# Designing an antibody against LYR motif-containing protein 2

The target is LYR motif-containing protein 2 from flowering plants (Mesangiospermae): MVNALDLQSFILRARVLKLYRQALKIAHRAPPQARGELKQSIRQEMEKNSECKDKQKIRYLISEGLERIKQLDEMLDMQGH

The starting design is an antibody Fv: VH: QVQLVQSGAEVKKPGSSVKVSCKASGGNIRYSLLSWVRQAPGQGLEWMGWIFLLLGKTNYAQKFQGRVIITADESSNTAYMELNSLKSEDTAVYYCAKDPGGSFGIFSYRDEIDPSIWGQGTMVTVSS VL: DIVLTQTPLSLPVSLGDQASISCRSSQSLVNSDGNNNLHWYLQKPGQSPKLLIYKASLRASGVPDRFSGSGSGTDFTLKISRVEAEDLGVYFCSQWVNPSSYTFGAGTKLELK

Predicted complex (target, then binder):
Amino acid sequence: MVNALDLQSFILRARVLKLYRQALKIAHRAPPQARGELKQSIRQEMEKNSECKDKQKIRYLISEGLERIKQLDEMLDMQGH
Amino acid sequence: QVQLVQSGAEVKKPGSSVKVSCKASGGNIRYSLLSWVRQAPGQGLEWMGWIFLLLGKTNYAQKFQGRVIITADESSNTAYMELNSLKSEDTAVYYCAKDPGGSFGIFSYRDEIDPSIWGQGTMVTVSS
Amino acid sequence: DIVLTQTPLSLPVSLGDQASISCRSSQSLVNSDGNNNLHWYLQKPGQSPKLLIYKASLRASGVPDRFSGSGSGTDFTLKISRVEAEDLGVYFCSQWVNPSSYTFGAGTKLELK
Repeated sequence: MVNALDLQSFILRARVLKLYRQALKIAHRAPPQARGELKQSIRQEMEKNSECKDKQKIRYLISEGLERIKQLDEMLDMQGH
Repeated sequence: QVQLVQSGAEVKKPGSSVKVSCKASGGNIRYSLLSWVRQAPGQGLEWMGWIFLLLGKTNYAQKFQGRVIITADESSNTAYMELNSLKSEDTAVYYCAKDPGGSFGIFSYRDEIDPSIWGQGTMVTVSS
Repeated sequence: DIVLTQTPLSLPVSLGDQASISCRSSQSLVNSDGNNNLHWYLQKPGQSPKLLIYKASLRASGVPDRFSGSGSGTDFTLKISRVEAEDLGVYFCSQWVNPSSYTFGAGTKLELK
């Protein structure tokens, strides 16, 4: 039986993985010479944090990840100069 | 530990240009969003622009558009800010700063000892 | 552009006092996840600014728990529960939401009476 605390941990980790998937999708829009490096950096962070069970660290990742995804998306939409 | 060390103070005449350097250590500027912020004597902080070398992108505050050029050299791990057509009101301390709200490191999660890193500042004095 | 209005501009205190500084934004700083993109810095004389509070309420590494941030949307507050000598200086609120233009409040000088 999953208690409410265990369910929160599943939900939090699922959100982190969704953020990494979103980040990889956005990174595909990067210039060809940077695309591979950017995707590799994102995958390395996902792997490094894949075993995290600390709820406070998971909440930190969600908060910072959303801001960084928005920043990346907006930078890629800007004129290149 | 990431550190940003800036070039020394400069005294300039009106109409000239200044180029301030910001050398990073303990991190690679290719993967960092670096901002330039200035502070006139007794005044508040004023954002000038940023560079993100990995993406080849720059963004300048509207006030400085056309006068500021922000560049970086990955091989020397150094960013530069050049301000042209200097006026007396450009007298200020100029700071470079890495991602002040936390690490941007392109989705690199890391334990931040200091999530906001600023250079020591460079005084630029414009006087005739 | 987003305008940040700080009050007061000068805050004289005695050591041990509680201090409260307000920052009001011309636009909501809350994002779709409920996070507030408002940050607080302390600049001591002769030093570069140092981050105290990010995202309205989260203390940066090494910041004492006597500092607390609160607020949401357009109205934000920084509180110091017991002012110490090392807390004196100028406090800035800031929004660093990329790629919109970054802005800072005008600053609040915390000084001894």

The site is mostly helical, mixing hydrophobic target residues such as Leu38, Ile42 and Met75 with charged ones such as Glu37, Glu67 and Arg68. All structures and binding effects here come from computation, not experiment. Numbering runs sequentially along each chain. The starting design, which the model cannot place reliably on the target, is the first running best.

## 1. Heavy-chain positions 50, 54 and 111

Heavy-chain Trp50 to Leu, Leu54 to Gly and Asp111 to Glu give a candidate inferior to the start by the score. Neither design has a dependable pose, so contacts cannot explain the difference. The start remains the running best.

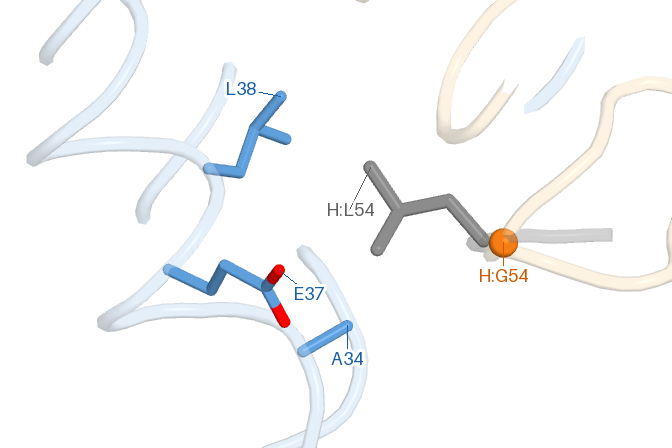
Heavy-chain Leu54 to Gly near target Ala34, Glu37 and Leu38, with the old side chain gray, the new one orange and the target blue. Throughout, dashed lines are the polar contacts of just the one model drawn; the text follows the consensus of the predictions, so the two can differ.

## 2. Light-chain position 98

With light-chain Asn98 to Arg, predicted affinity is higher, and this candidate becomes the running best. A pose now emerges in which the CDR-L3 arginine lies against target Glu74 and forms a salt bridge with it. That attraction plausibly outweighs repulsion from nearby target Lys70.

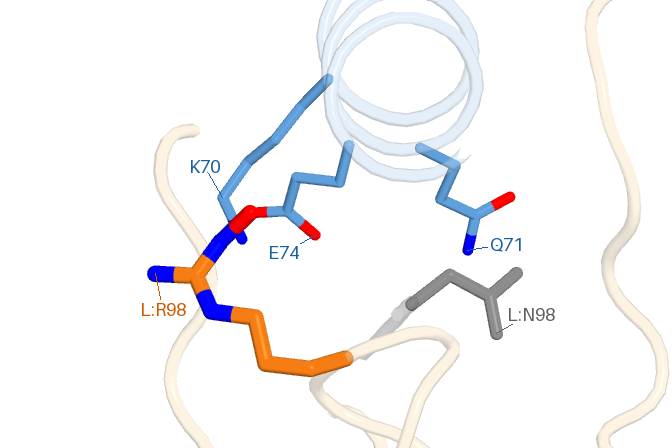
Light-chain Asn98 to Arg with target Lys70, Gln71 and Glu74.

## 3. Heavy-chain positions 31 and 102, light-chain position 31

Heavy-chain Tyr31 to His and Gly102 to Phe, with light-chain Asn31 to Leu, make binding far more likely by the model. All three carry forward.

The histidine keeps tyrosine's hydrogen bond to target Glu37. The phenylalanine covers target Gln71 and Met75, where glycine made no lasting contact, and the leucine trades a hydrogen bond to target Glu67 for packing. The pose shifts, bringing heavy-chain Phe104 against target Leu38 and Ser41. Added hydrophobic burial may help, but no single substitution can take the credit.

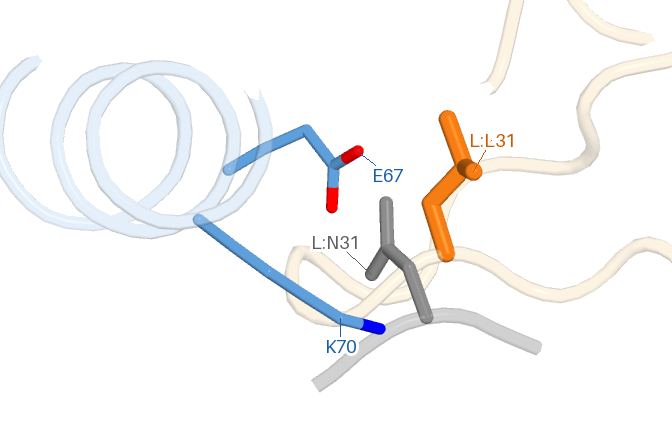
Light-chain Asn31 to Leu with target Glu67 and Lys70.

## 4. Heavy-chain position 58, light-chain position 98

Heavy-chain Thr58 to Glu with light-chain Arg98 to Leu lowers predicted affinity, so the running best stands. The glutamate rests against target His81, which threonine only grazed. The leucine meets target Gln71 and Met75 but cannot make the salt bridge that arginine now forms with target Glu67, a possible cause of the decline.

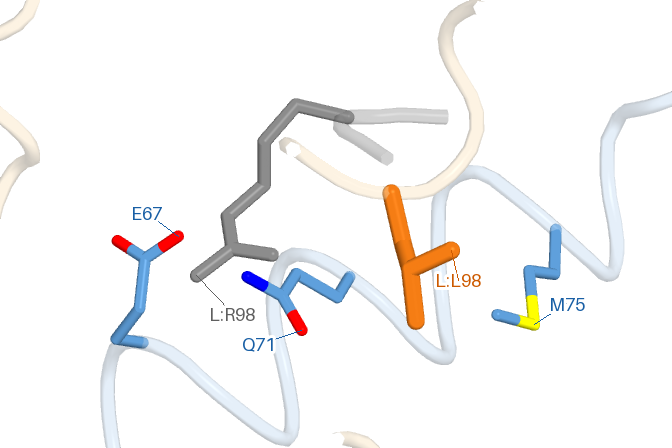
Light-chain Arg98 to Leu with target Glu67, Gln71 and Met75.

## 5. Heavy-chain position 54

Heavy-chain Leu54 to Trp is far inferior by the score and is discarded. Tryptophan keeps leucine's contacts with target Ala34 and Leu38 and adds a hydrogen bond to Glu37. However, heavy-chain Ser103 and Ile106 lose contacts with target Arg68. The bulky ring may unseat CDR-H3, so a local gain can carry a distant cost.

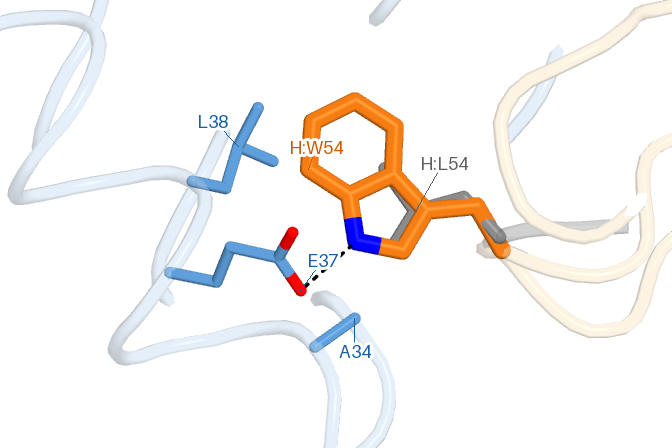
Heavy-chain Leu54 to Trp with target Ala34, Glu37 and Leu38.

## 6. Heavy-chain position 55, light-chain position 99

Combining heavy-chain Leu55 to Tyr with light-chain Pro99 to Ile makes binding less likely by the model; neither is kept. Tyrosine leaves target Leu76 for Pro31, Ala34 and Met75. Isoleucine adds target Met75 to proline's contacts with Glu74 and Met78. The same two CDR-H3 contacts with target Arg68 disappear, perhaps outweighing the extra packing.

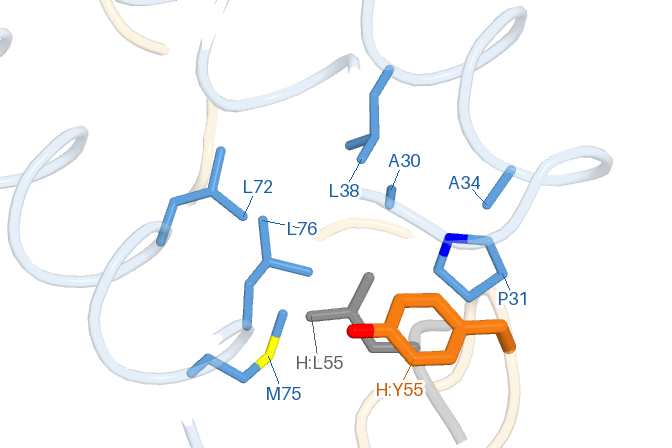
Heavy-chain Leu55 to Tyr with target residues including Pro31, Ala34, Met75 and Leu76.

## 7. Heavy-chain position 102

Predicted affinity is lower for heavy-chain Phe102 to Val, and phenylalanine stays. Valine still touches target Met75 but misses Gln71, while heavy-chain Ser103 and Ser108 lose contacts with target Arg68. The larger ring probably fills this space better and steadies the loop.

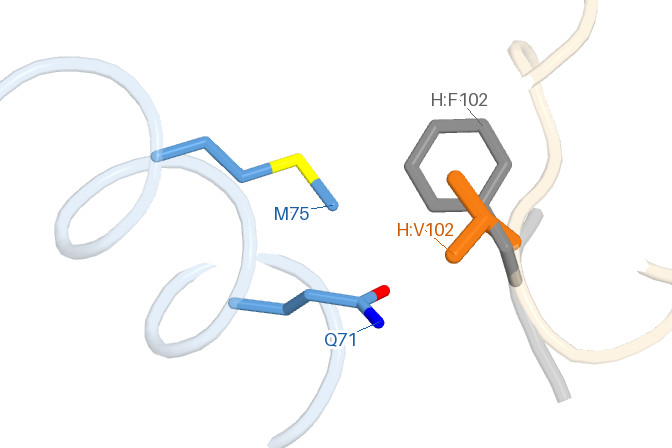
Heavy-chain Phe102 to Val with target Gln71 and Met75.

## 8. Heavy-chain position 105, light-chain position 98

Heavy-chain Gly105 to Asn with light-chain Arg98 to Lys is inferior by the score, leaving the running best unchanged. Glycine's backbone hydrogen bond to target Arg68 and arginine's salt bridge to target Glu67 both vanish, and neither replacement finds a stable partner. Lysine retains the charge but lacks arginine's broad hydrogen-bonding head. Either loss could matter.

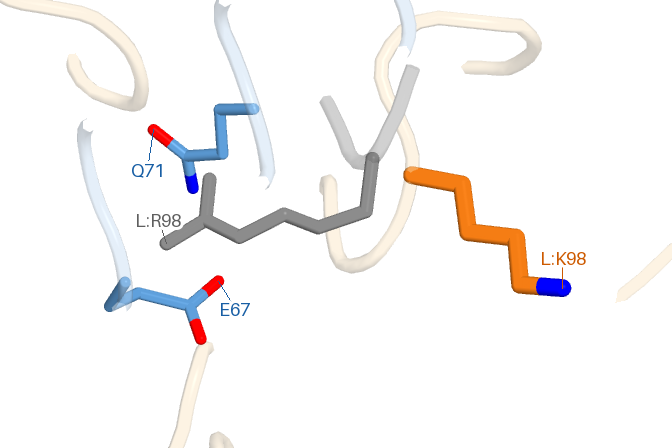
Light-chain Arg98 to Lys with target Glu67 and Gln71.

## 9. Heavy-chain position 109, light-chain position 35

A candidate carrying heavy-chain Tyr109 to His and light-chain Asn35 to Tyr is less likely to bind, by the model, and is dropped. Histidine preserves contact with target Lys57 and Leu61. The new tyrosine reaches target Tyr60, whereas asparagine merely brushed Glu64. The cost may lie elsewhere, since heavy-chain Gly105 and Ile106 lose backbone hydrogen bonds to target Arg68 and Glu45, respectively.

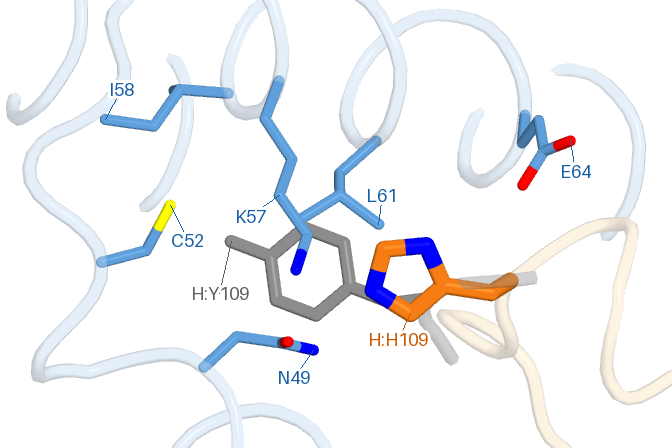
Heavy-chain Tyr109 to His with target residues including Lys57, Leu61 and Glu64.

## 10. Heavy-chain positions 103 and 108

Heavy-chain Ser103 to Gly and Ser108 to Arg together lower predicted affinity, and both serines stay. Glycine gives up packing against target Arg68. The new arginine keeps the backbone hydrogen bond to that residue but loses serine's bond to target Glu45. No salt bridge replaces it: an opposite charge nearby does not guarantee pairing.

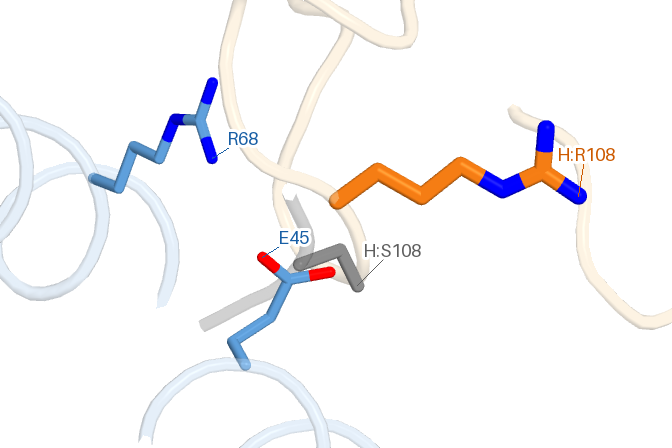
Heavy-chain Ser108 to Arg with target Glu45 and Arg68, the old binder overlaid on the new pose.

## 11. Heavy-chain position 108, light-chain position 32

By the score, heavy-chain Ser108 to Gly with light-chain Ser32 to Asn is inferior, so neither is retained. Glycine loses the hydrogen bonds to target Glu45 and Arg68. Asparagine keeps the backbone bond to target Glu67 but replaces serine's other bond there with packing. The thinner polar network may explain the result.

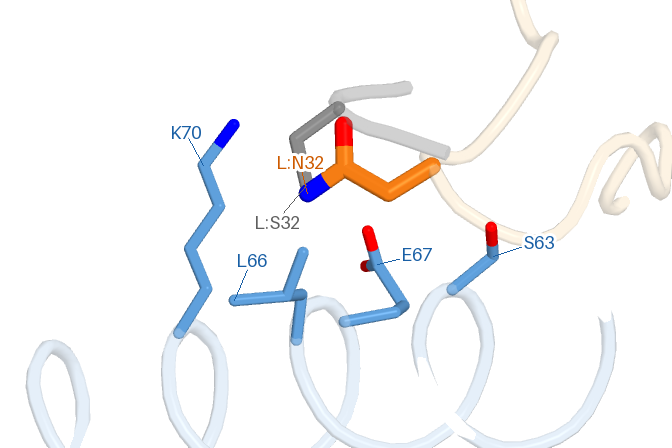
Light-chain Ser32 to Asn with target Ser63, Leu66, Glu67 and Lys70.

## 12. Light-chain position 31

Light-chain Leu31 to Arg makes binding less likely by the model, and leucine remains. Arginine preserves the packing against target Glu67 and adds a salt bridge, but brings positive charge close to target Lys70. Heavy-chain Ile106 also loses its backbone bonds to target Glu45 and Arg68. A neutral side chain seems better suited to these mixed charges.

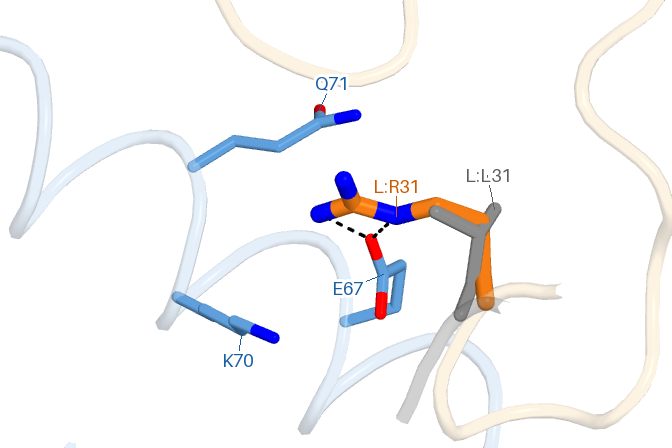
Light-chain Leu31 to Arg with target Glu67, Lys70 and Gln71.

## 13. Heavy-chain positions 30, 109 and 110

With heavy-chain Arg30 to Gly, Tyr109 to Thr and Arg110 to Trp, predicted affinity is far lower, and the running best holds. Glycine forfeits a salt bridge to target Glu37 and a hydrogen bond to the Gln33 backbone. Threonine loses the packing against target Lys57 and Leu61. Tryptophan removes a positive charge near target Arg68 but makes only glancing contacts. The pose shifts, and the individual effects cannot be separated.

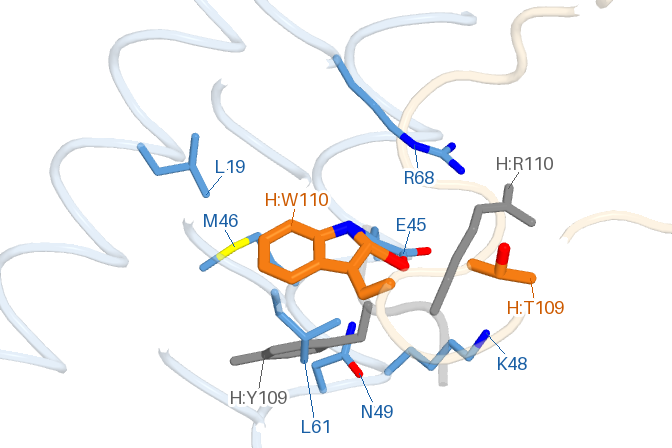
Heavy-chain Arg110 to Trp and Tyr109 to Thr with target residues including Glu45, Lys48, Leu61 and Arg68, the old binder overlaid on the new pose.

## 14. Light-chain positions 32 and 33

Light-chain Ser32 to Thr with Asp33 to Asn is superior by the score and becomes the running best. Threonine keeps the backbone bond to target Glu67, while the other hydrogen bond moves from Glu67 to Lys70. Asparagine removes a negative charge beside target Glu64, stays against Ser63 and gains a bond to its backbone. Relieved repulsion is a plausible contributor, though neither substitution is tested alone.

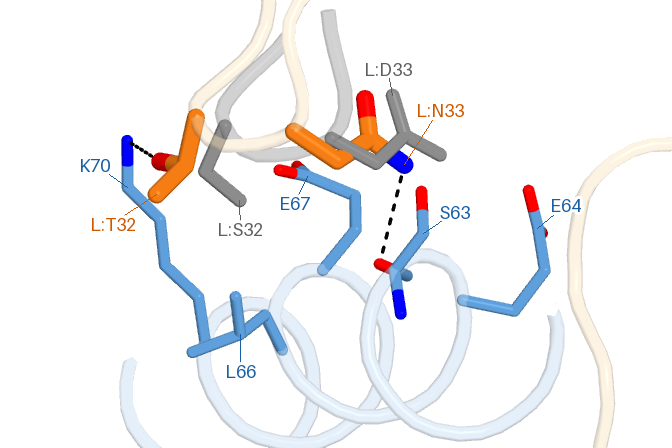
Light-chain Asp33 to Asn and Ser32 to Thr with target Ser63, Glu64, Glu67 and Lys70.

## 15. Heavy-chain position 30

Heavy-chain Arg30 to Tyr is far less likely to bind, by the model, and is set aside. Tyrosine only skims target Gln33 and Glu37, losing arginine's hydrogen bond and salt bridge, and some CDR-H3 contacts go too. This isolated substitution suggests that the arginine is an anchor, consistent with candidate 13.

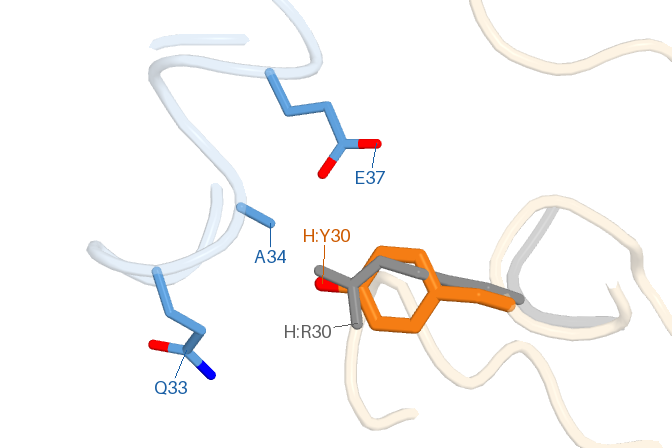
Heavy-chain Arg30 to Tyr with target Gln33, Ala34 and Glu37.

## 16. Heavy-chain position 109

Heavy-chain Tyr109 to Pro lowers predicted affinity, so tyrosine stays. In the running best it lies against target Lys57 and Tyr60, whereas proline reaches only Leu61. Heavy-chain Phe107 also loses contact with target Gly65. Tyrosine's longer reach probably suits this surface.

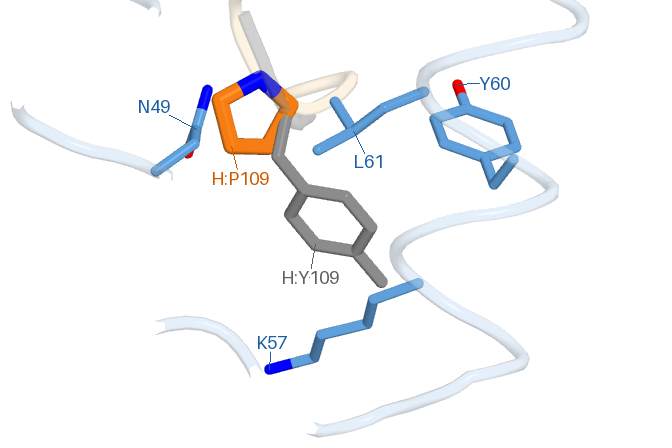
Heavy-chain Tyr109 to Pro with target Asn49, Lys57, Tyr60 and Leu61.

## 17. Heavy-chain positions 105 and 109

Heavy-chain Gly105 to Ser together with Tyr109 to Pro is inferior to the running best by the score and is not kept. Serine preserves the backbone bond to target Arg68. Proline touches target Lys57 and Leu61 but misses Tyr60. Since proline alone also scores lower, serine's own effect remains uncertain.

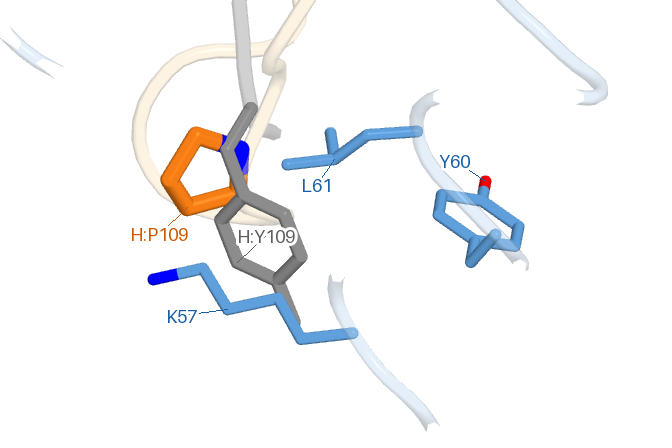
Heavy-chain Tyr109 to Pro with target Lys57, Tyr60 and Leu61.

## What the predictions favor

The best design overall is candidate 14: VH: QVQLVQSGAEVKKPGSSVKVSCKASGGNIRHSLLSWVRQAPGQGLEWMGWIFLLLGKTNYAQKFQGRVIITADESSNTAYMELNSLKSEDTAVYYCAKDPGFSFGIFSYRDEIDPSIWGQGTMVTVSS VL: DIVLTQTPLSLPVSLGDQASISCRSSQSLVLTNGNNNLHWYLQKPGQSPKLLIYKASLRASGVPDRFSGSGSGTDFTLKISRVEAEDLGVYFCSQWVRPSSYTFGAGTKLELK

It carries heavy-chain His31 and Phe102 with light-chain Leu31, Thr32, Asn33 and Arg98. It is far superior to the start by the score, although its predicted interface is only moderately confident.

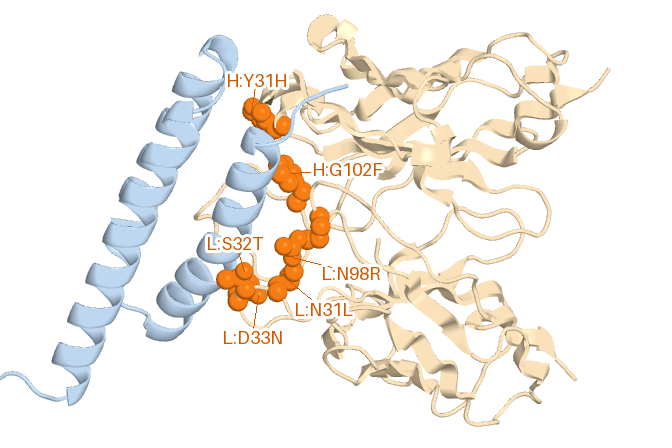
The final complex, with the target pale blue, the binder pale orange and side chains that differ from the start as orange spheres.

The predictions favor a hydrophobic center held by CDR-H3. Heavy-chain Phe107 sits among target Leu19, Tyr20, Ala23, Ile42 and Met46, with heavy-chain Ile106 against target Ile42 and Ile69. Backbone hydrogen bonds tie the loop to target Glu45, Asn49 and Arg68. Aromatic rings suit heavy-chain 102, over target Met75, and 109, beside target Lys57 and Tyr60. Leucine suits heavy-chain 54, and the small residues at heavy-chain 103, 105 and 108 appear worth keeping.

Around this center, the model favors arginine at heavy-chain 30 for target Glu37, and at light-chain 98 for target Glu67 and Glu74. Light-chain 31 to 33 fare best with neutral side chains, one hydrophobic and two polar. The predictions argue against removing either arginine, placing tryptophan at heavy-chain 54, putting like charges into CDR-L1 beside target Glu64 or Lys70, or gaining local contacts at the expense of CDR-H3's hold on target Glu45 and Arg68.